# Side-chain replacements in a minibinder against the Pca regulon regulatory protein

A leucine on a loop of the target, the bacterial Pca regulon regulatory protein, nestles among tryptophan, leucine and valine side chains of a 94-residue minibinder. The site around it combines loops and strands.

Target sequence: MKKIFAFRKKVSFMTVDSKNKVGSLAKGFKVLESFTHAFEALTLSEVCSRSGLDSGTVFRILNTLVDLGYIEKLEETKQFHLTLKVANLGFNAIGRSDIRDLALPILRSLAKRIGETVSFATLEGANMVYLERVRVGLARLGVDIRVGSVIPAYCSAIGQALLAFLPEEELEHVLNLEPDFREVVPMDKDEIPVMEQLKSIKAKGYILKRSSFNSSLTVLALPVFDRDRYPIGAISVVVPSIRISEDELFIKAFDSMTETSEKLSRAINVSGSATSAI

Starting binder sequence: MSLEELLETLKDLGEILKKQGFTDPKEIRELLEWVYVLWGDFKFFGLSKNFEKYLAEIIEIFKNNEPDESLDKVQELIEDNPELFEMLYKAEIF

Here is the predicted structure of the unmutated complex.
């Protein structure tokens, strides 16, 4: 058994992983993922630093991605940047256009009615993926926030609003997955009483709390259901905690959010696009 | 920086904004809330000293410039500082 454990740990881990994988493809995605909102244009050496790959490997990958049209090189600065061709992959993955097209006017109506920023997201693996967001407030300062941003489901208000209504077996599966932490560094799972929180949410039908990621923000979130009462997404409203108390946010927004959740449910179910979104 | 220290600073910033020609109370409130949320984000990541540096730069910009120029210069500060850009991006996600 000791020899089998050592052999299995060494050989099966290394051999099985490499046998069924294309290493150059994995490295290609490391290069693509080096480009972020804060680092949109990068030199060869900056891509090497951010990807952890050697310059010869990065050079060949960048040239390949340029030839494929996913990256463009700026000759005057020797910098590379993503092209809009990359955005099309994202739109195909998250922007099943009928869901987003259906949701946007409904969310705009909610945002207009309550005067606060609203979001709609769905579960992908262990993460919530934002499908639509209607921002209200300061328009002249900030950053370009894109649809497709992700946040861990287990510790976010919008994620917990969905997770509370998952069947037990699916919930256990999601909670055992490793979330994407590239955008955030959340608290340890052991420091968050997730199961207690989910039980409370299931009983009430909503979550209202300060954000786990910024206590200066208060969040109200509700699930969105399909016709079979399966949670296909969630909506949230976010406000500065200093401006409005939890009780005030609830009075202000809960009825409108409940109506909006029902409108989204009806719109998605009529289109027939909901649960097929996976 | 504590919440109490922040609130005193925001009160002072509000008076600076009025003196420098910001006339819309909603715009002033939104600017102050923007700073408050940013403080919360930097605090969450254990970067309160970095926030204090940026806040001092932001206050100096508003002190010394007309409203439209101040907003342009704050936007340049955001774009020139990847740490600040990332914190604002994270704040907008949550």
């Amino acid at each position: 058994m000791k020899k089998i454990f050592a052999f299995r740990k060494k050989v099966s881990f290394m051999t099985v992983d490499s046998k069924n994988k294309v290493g150059s493809l994995a490295k290609g995605f490391k290069v693509l993922e080096s480009f972020t909102h804060a680092f949109e244009a990068l030199t060869l050496s900056e891509v090497c630093s951010r990807s952890g790959l050697d310059s010869g490997t990065v050079f060949r990958i960048l040239n390949t991605l340029v030839d494929l049209g996913y990256i463009e090189k700026l000759e005057e600065t020797k910098q590379f940047h993503l092209t809009l061709k990359v955005a099309n992959l994202g739109f195909n993955a998250i922007g099943r256009s009928d869901i987003r097209d259906l949701a946007l006017p409904i969310l705009r109506s909610l945002a207009k009615r309550i005067g606060e920023t609203v979001s709609f997201a769905t579960l992908e693996g262990a993460n919530m993926v934002y499908l639509e967001r209607v921002r209200v407030g300061l328009a002249r300062l900030g950053v370009d926030i894109r649809v497709g941003s992700v946040i861990p489901a287990y510790c976010s208000a919008i994620g917990q609003a969905l997770l509370a209504f998952l069947p037990e077996e699916e919930l256990e599966h999601v909670l055992n997955l490793e979330p994407d932490f590239r955008e955030v560094v959340p608290m340890d799972k052991d420091e968050i009483p997730v199961m207690e929180q989910l039980k409370s949410i299931k009983a009430k039908g909503y979550i209202l709390k300060r954000s786990s990621f910024n206590s200066s923000l208060t969040v109200l979130a509700l699930p969105v259901f399909d016709r079979d009462r399966y949670p296909i997404g969630a909506i949230s409203v976010v406000v500065p905690s200093i401006r409005i108390s939890e009780d005030e946010l609830f009075i202000k927004a809960f009825d409108s959010m409940t109506e909006t959740s029902e409108k989204l449910s009806r719109a998605i179910n009529v289109s027939g696009s909901a649960t097929s979104a996976i | 920086m504590s919440l109490e220290e922040l609130l005193e600073t925001l009160k002072d910033l509000g008076e600076i904004l009025k003196k420098q020609g910001f006339t819309d109370p909603k715009e002033i409130r939104e600017l102050l809330e923007w700073v408050y949320v940013l403080w919360g984000d930097f605090k969450f990541f254990g970067l309160s000293k970095n926030f204090e540096k940026y806040l001092a730069e932001i206050i100096e910009i508003f002190k010394n410039n007309e409203p439209d120029e101040s907003l342009d210069k704050v936007q340049e500060l955001i774009e020139d500082n990847p740490e600040l850009f990332e914190m604002l991006y994270k704040a907008e996600i949550f």

That leucine is target L141. Each variant is compared with the parent sequence, meaning the best design so far. All structures and effects on binding are computed rather than measured.

## D41I

Does the D41I variant enhance binding to the target?

Yes, it is predicted to enhance binding. In binder helix 2, D41 only grazes target F213 and N214, whereas I41 rests against N214 and hydrogen-bonds to it through the backbone. An uncharged side chain probably settles against this loop more easily than a carboxylate. D41I enters the parent sequence.

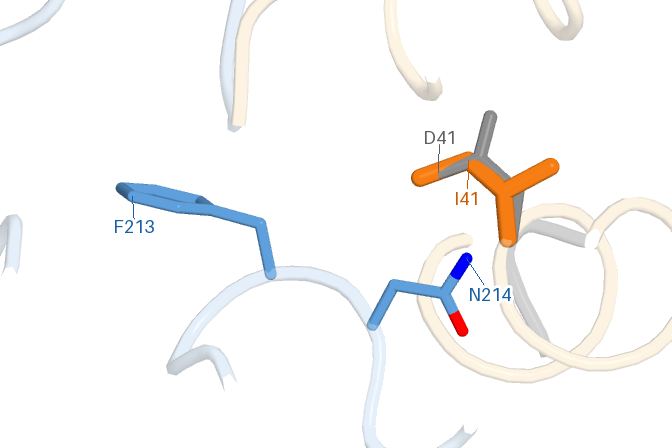
Binder D41I, with the old side chain gray, the new one orange, and target F213 and N214 blue. In every panel, a dashed line is a polar contact in that particular model; a bond that most other predictions lack is treated as absent in the text.

## L31R + I78V

What happens to affinity when L31R + I78V is introduced?

Predicted affinity falls sharply. In the parent, L31 of helix 2 contacts target L138, and I78 of helix 4 brushes target V143. The variant cannot be placed reliably, so its contacts are unknown. Arginine may suit this nonpolar patch poorly, but neither replacement is tested alone, and both are dropped.

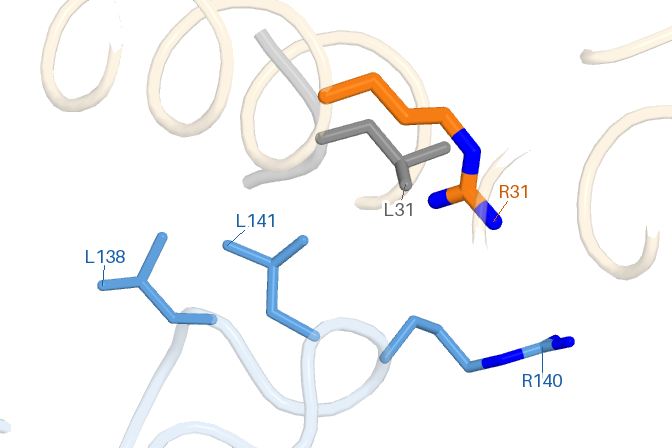
Binder L31R with target L138, R140 and L141.

## L7F + Y89H

Which tag fits L7F + Y89H: better, worse or tie?

The prediction is a tie. In binder helix 1, F7 leans on target I242, which L7 hardly reaches. In helix 5, H89 keeps the tyrosine's contact with target V143 but trades H37, I145 and a hydrogen bond to S149 for a bond to E183. Gains may offset losses, and the parent sequence stands.

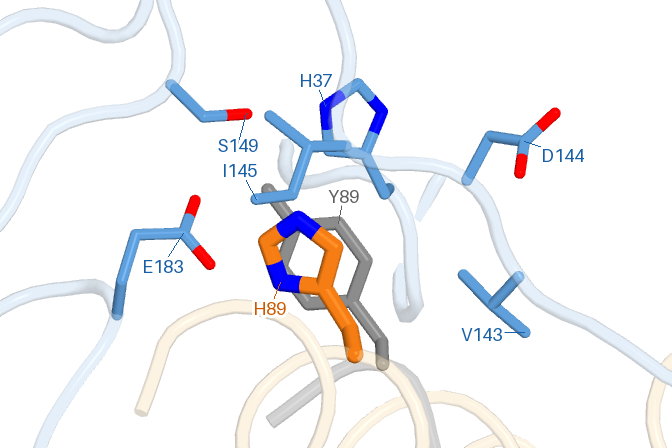
Binder Y89H with target H37, V143, I145, S149 and E183.

## L31I

Is L31I a favourable change for binding?

It is predicted to be neutral, and is not kept. Binder L31 lies against target L138, while the differently branched isoleucine only skims it. Close packing here therefore seems dispensable.

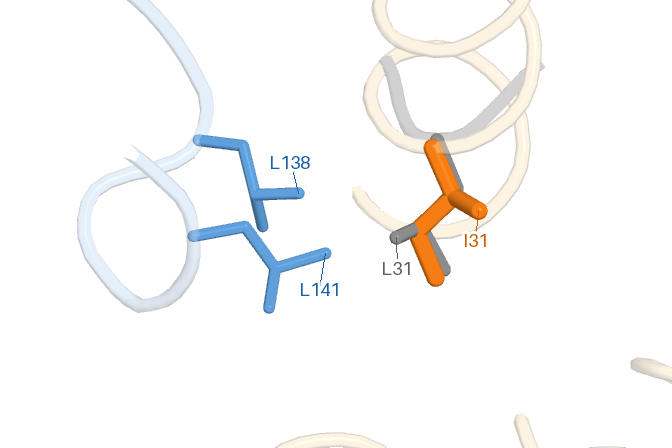
Binder L31I beside target L138 and L141.

## E92W + F94V

Does E92W + F94V enhance binding?

Yes, predicted binding improves greatly. In the binder's terminal loop, W92 gives up the glutamate's salt bridges with target R133 and R135, keeps its backbone hydrogen bond to R133, and covers L217, V238 and P240. Where binder F94 touches target F213, V94 meets S211, L217, V219 and V238, and its backbone bonds to Y130.

Burying these largely nonpolar strand residues plausibly outweighs the lost salt bridges, though the credit cannot be divided. Both replacements join the parent sequence.

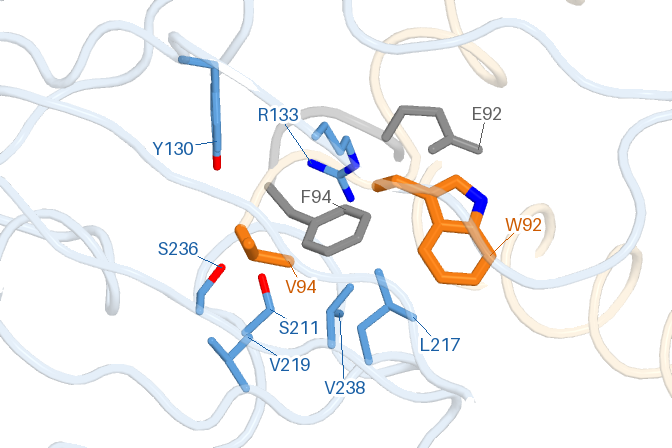
Binder E92W + F94V with target Y130, R133, S211, L217, V219 and V238.

## G40A + I41K

What happens to affinity with G40A + I41K?

Computed affinity falls steeply. In binder helix 2, A40 presses on target S216, which glycine only grazes. K41 bonds to the backbone of target F213 but loses the isoleucine's contacts with N214, and binder Y36 loses its backbone bond to target S216. Crowding by the methyl group, the new charge, or both could be responsible. Neither replacement is kept.

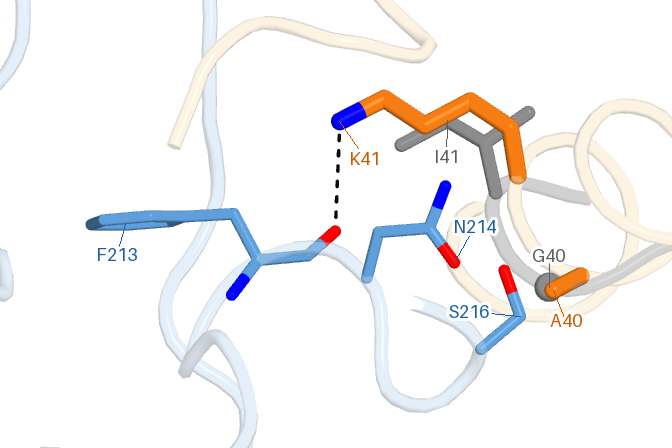
Binder G40A + I41K with target F213, N214 and S216.

## Y36E

Is Y36E better, worse or a tie?

It is predicted to be far worse, and is discarded. Y36 in binder helix 2 lies against target S216, S241 and I242, with a backbone hydrogen bond to S216. The variant yields no trustworthy model of the complex, but a small charged group is probably a poor substitute for the broad ring.

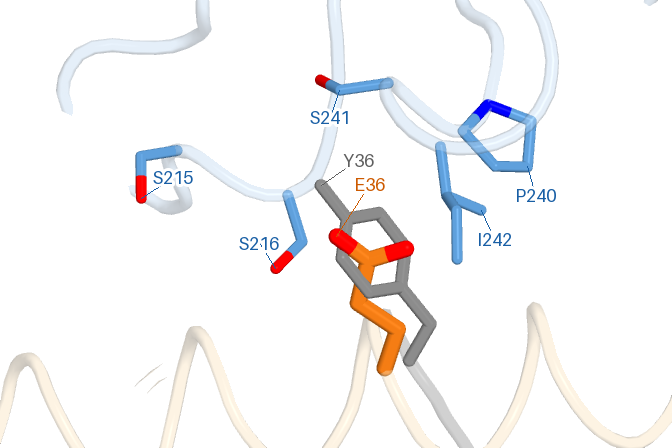
Binder Y36E with target S216, P240, S241 and I242.

## I93Y

Would I93Y be a favourable replacement?

It is modelled as neither favourable nor harmful. I93 in the binder's terminal loop touches target I145, I151 and E183. Tyrosine loses I145 but adds Y130, S149, V184, F213 and a backbone bond to S211, while binder W92 slips off target P240. The contacts do not readily explain why this wider footprint brings no gain. The parent sequence keeps I93.

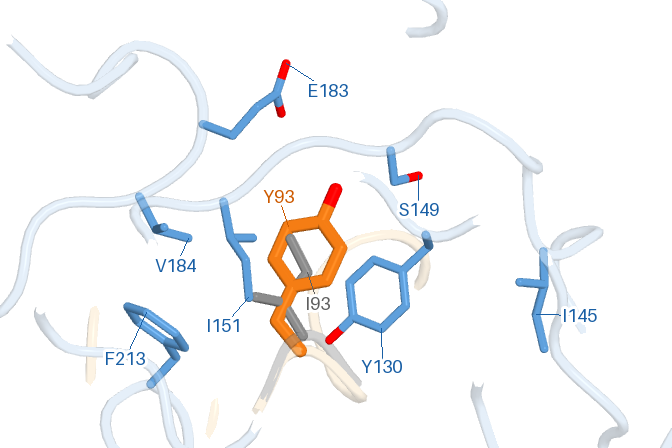
Binder I93Y among target Y130, I145, S149, I151, E183, V184 and F213.

## Y36A

Does Y36A strengthen binding?

No, it greatly reduces predicted binding. Alanine retains the backbone bond to target S216 and contact with I242, but loses the ring's packing against S216 and S241. Binder I41 also loses its bond to target N214. As with glutamate, the missing ring is the likely cause, and Y36 stays.

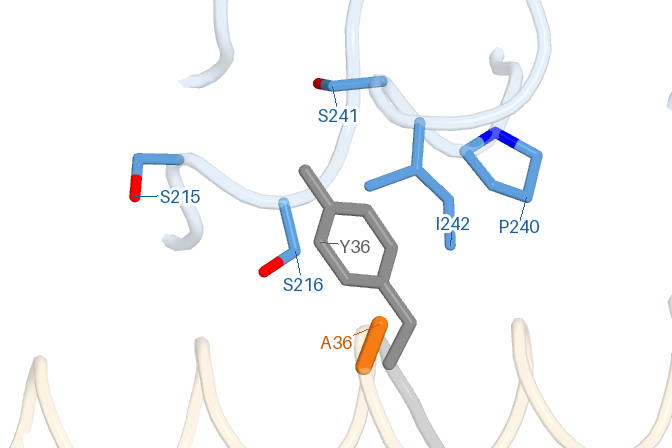
Binder Y36A beside target S216, P240, S241 and I242.

## V37I + Y89E

How does affinity respond to V37I + Y89E?

Predicted affinity holds steady. In binder helix 2, I37 preserves the valine's backbone bond to target N214 and contact with L217, but loses P240. Binder E89 touches only target V143, giving up D144, I145, E183 and the bond to S149. This second tie without Y89 suggests that its ring is not essential. The parent sequence is unchanged.

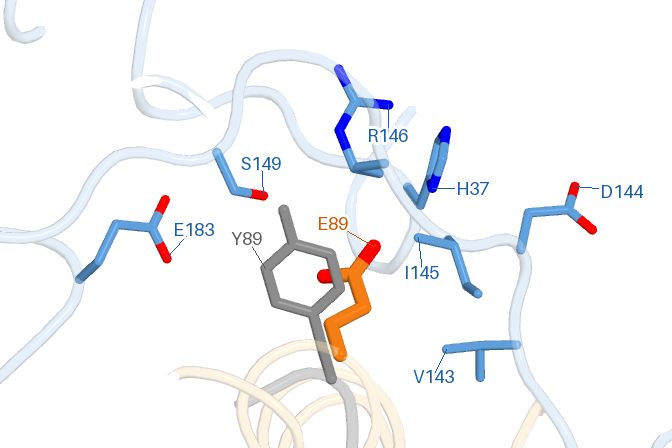
Binder Y89E with target V143, D144, I145, S149 and E183.

## Y36W + F44V

Better, worse or tie: where does Y36W + F44V land?

It is a predicted tie. Like tyrosine, binder W36 lies against target S216 and I242, and it adds hydrogen bonds to S241 and the S216 backbone. Further along helix 2, V44 keeps target V185 but loses the phenylalanine's reach to M187 and F213. Another aromatic ring seems acceptable at binder position 36, although the two effects could be cancelling. Neither replacement is adopted.

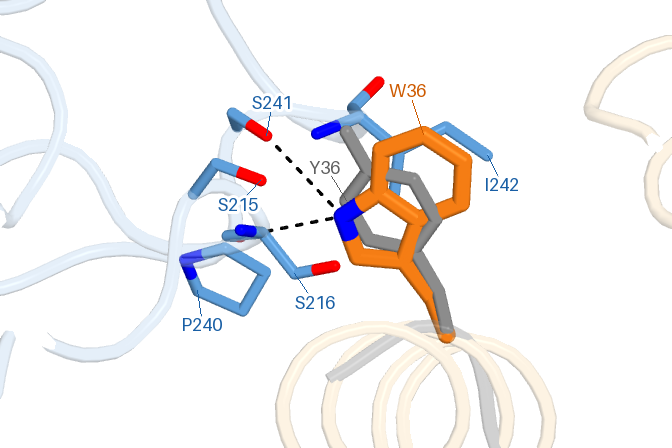
Binder Y36W with target S216, P240, S241 and I242.

## E30D + L88H

Is E30D + L88H favourable for binding?

The computed effect is neutral. Shortening binder E30 in helix 2 shifts its contact from target G137 to L138. In helix 5, H88 maintains the leucine's contact with target V143 and adds a hydrogen bond to its backbone, while binder W34 loses one to the backbone of target L141. The exchange may be roughly even, and the parent sequence stands.

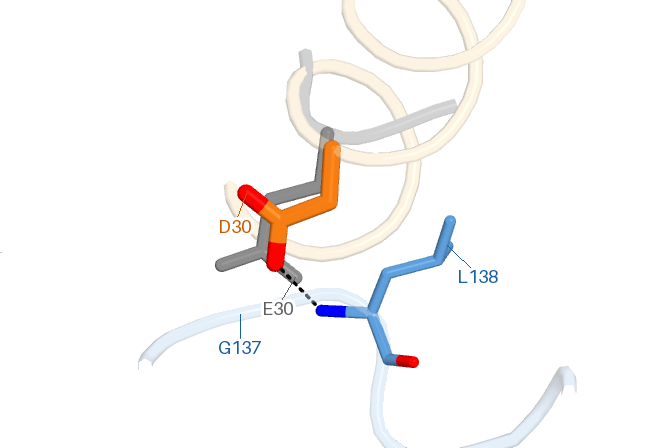
Binder E30D beside target G137 and L138.

## L31P

Does L31P enhance binding?

No, it reduces predicted binding and is not kept. Binder L31 rests on target L138, whereas proline only brushes L138 and L141. Binder F45 and W92 also lose target V185 and P240, respectively. Since isoleucine loosens the L138 contact without penalty, distortion of helix 2 by proline is the likelier cause.

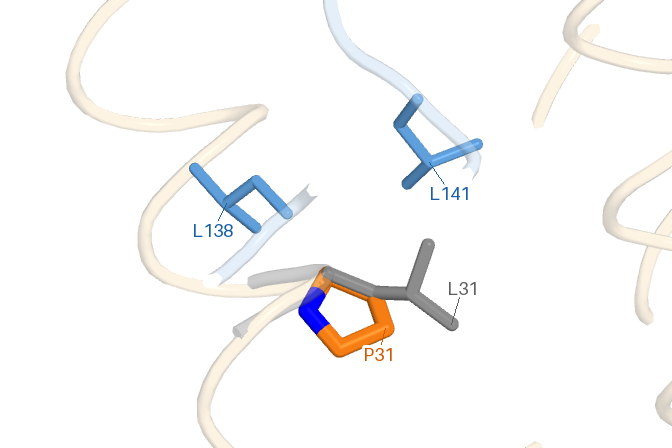
Binder L31P with target L138 and L141.

## F85K + L88N

What happens to affinity when F85K + L88N is introduced?

Predicted affinity rises. Both positions in binder helix 5 let go of target V143. K85 still lies along target H37 and A38, and N88 hydrogen-bonds to the backbone of target L141, as binder W34 loses its own bond there. Polar side chains may suit these loops, but neither replacement is tested alone. Both are carried forward.

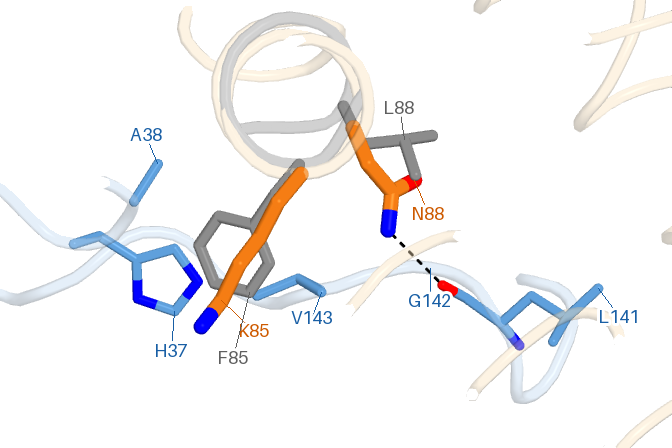
Binder F85K + L88N with target H37, A38, L141, G142 and V143.

## D41I + F85K + L88N + E92W + F94V

These replacements together give the best design, which has a confidently modelled interface and is predicted to bind far better than the start.

Final binder sequence: MSLEELLETLKDLGEILKKQGFTDPKEIRELLEWVYVLWGIFKFFGLSKNFEKYLAEIIEIFKNNEPDESLDKVQELIEDNPELKEMNYKAWIV

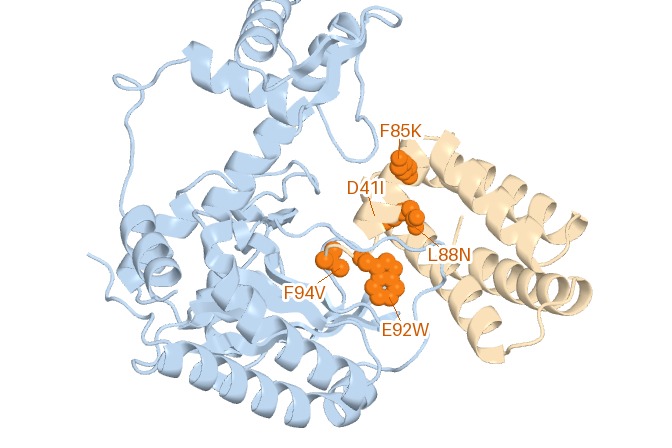
The whole final complex, with the target pale blue, the binder pale orange, and side chains that differ from the start as orange spheres.

## What this target wants from a binder

Along binder helix 2, the predictions favour a large aromatic residue at 36, facing target S216, S241 and I242. They prefer isoleucine to aspartate at 41, although I41 is not among the final model's main contacts. In that model, binder E33 pairs with target R243, and binder F44 and F45 cover target V184 and V185.

In the binder's terminal loop, the favoured pair is W92 with V94, which lays nonpolar side chains around target L217 and makes backbone bonds to R133 and Y130. In helix 5 it is the polar pair K85 with N88. The asparagine bonds to the backbone of target L141, while binder W34, L71, V74 and I78 surround that leucine. Binder positions 89 and 93 appear more tolerant of change.

The predictions argue against alanine or glutamate at binder position 36, proline at 31, and the combinations L31R + I78V and G40A + I41K, each of which swaps a nonpolar side chain of helix 2 for a positive charge.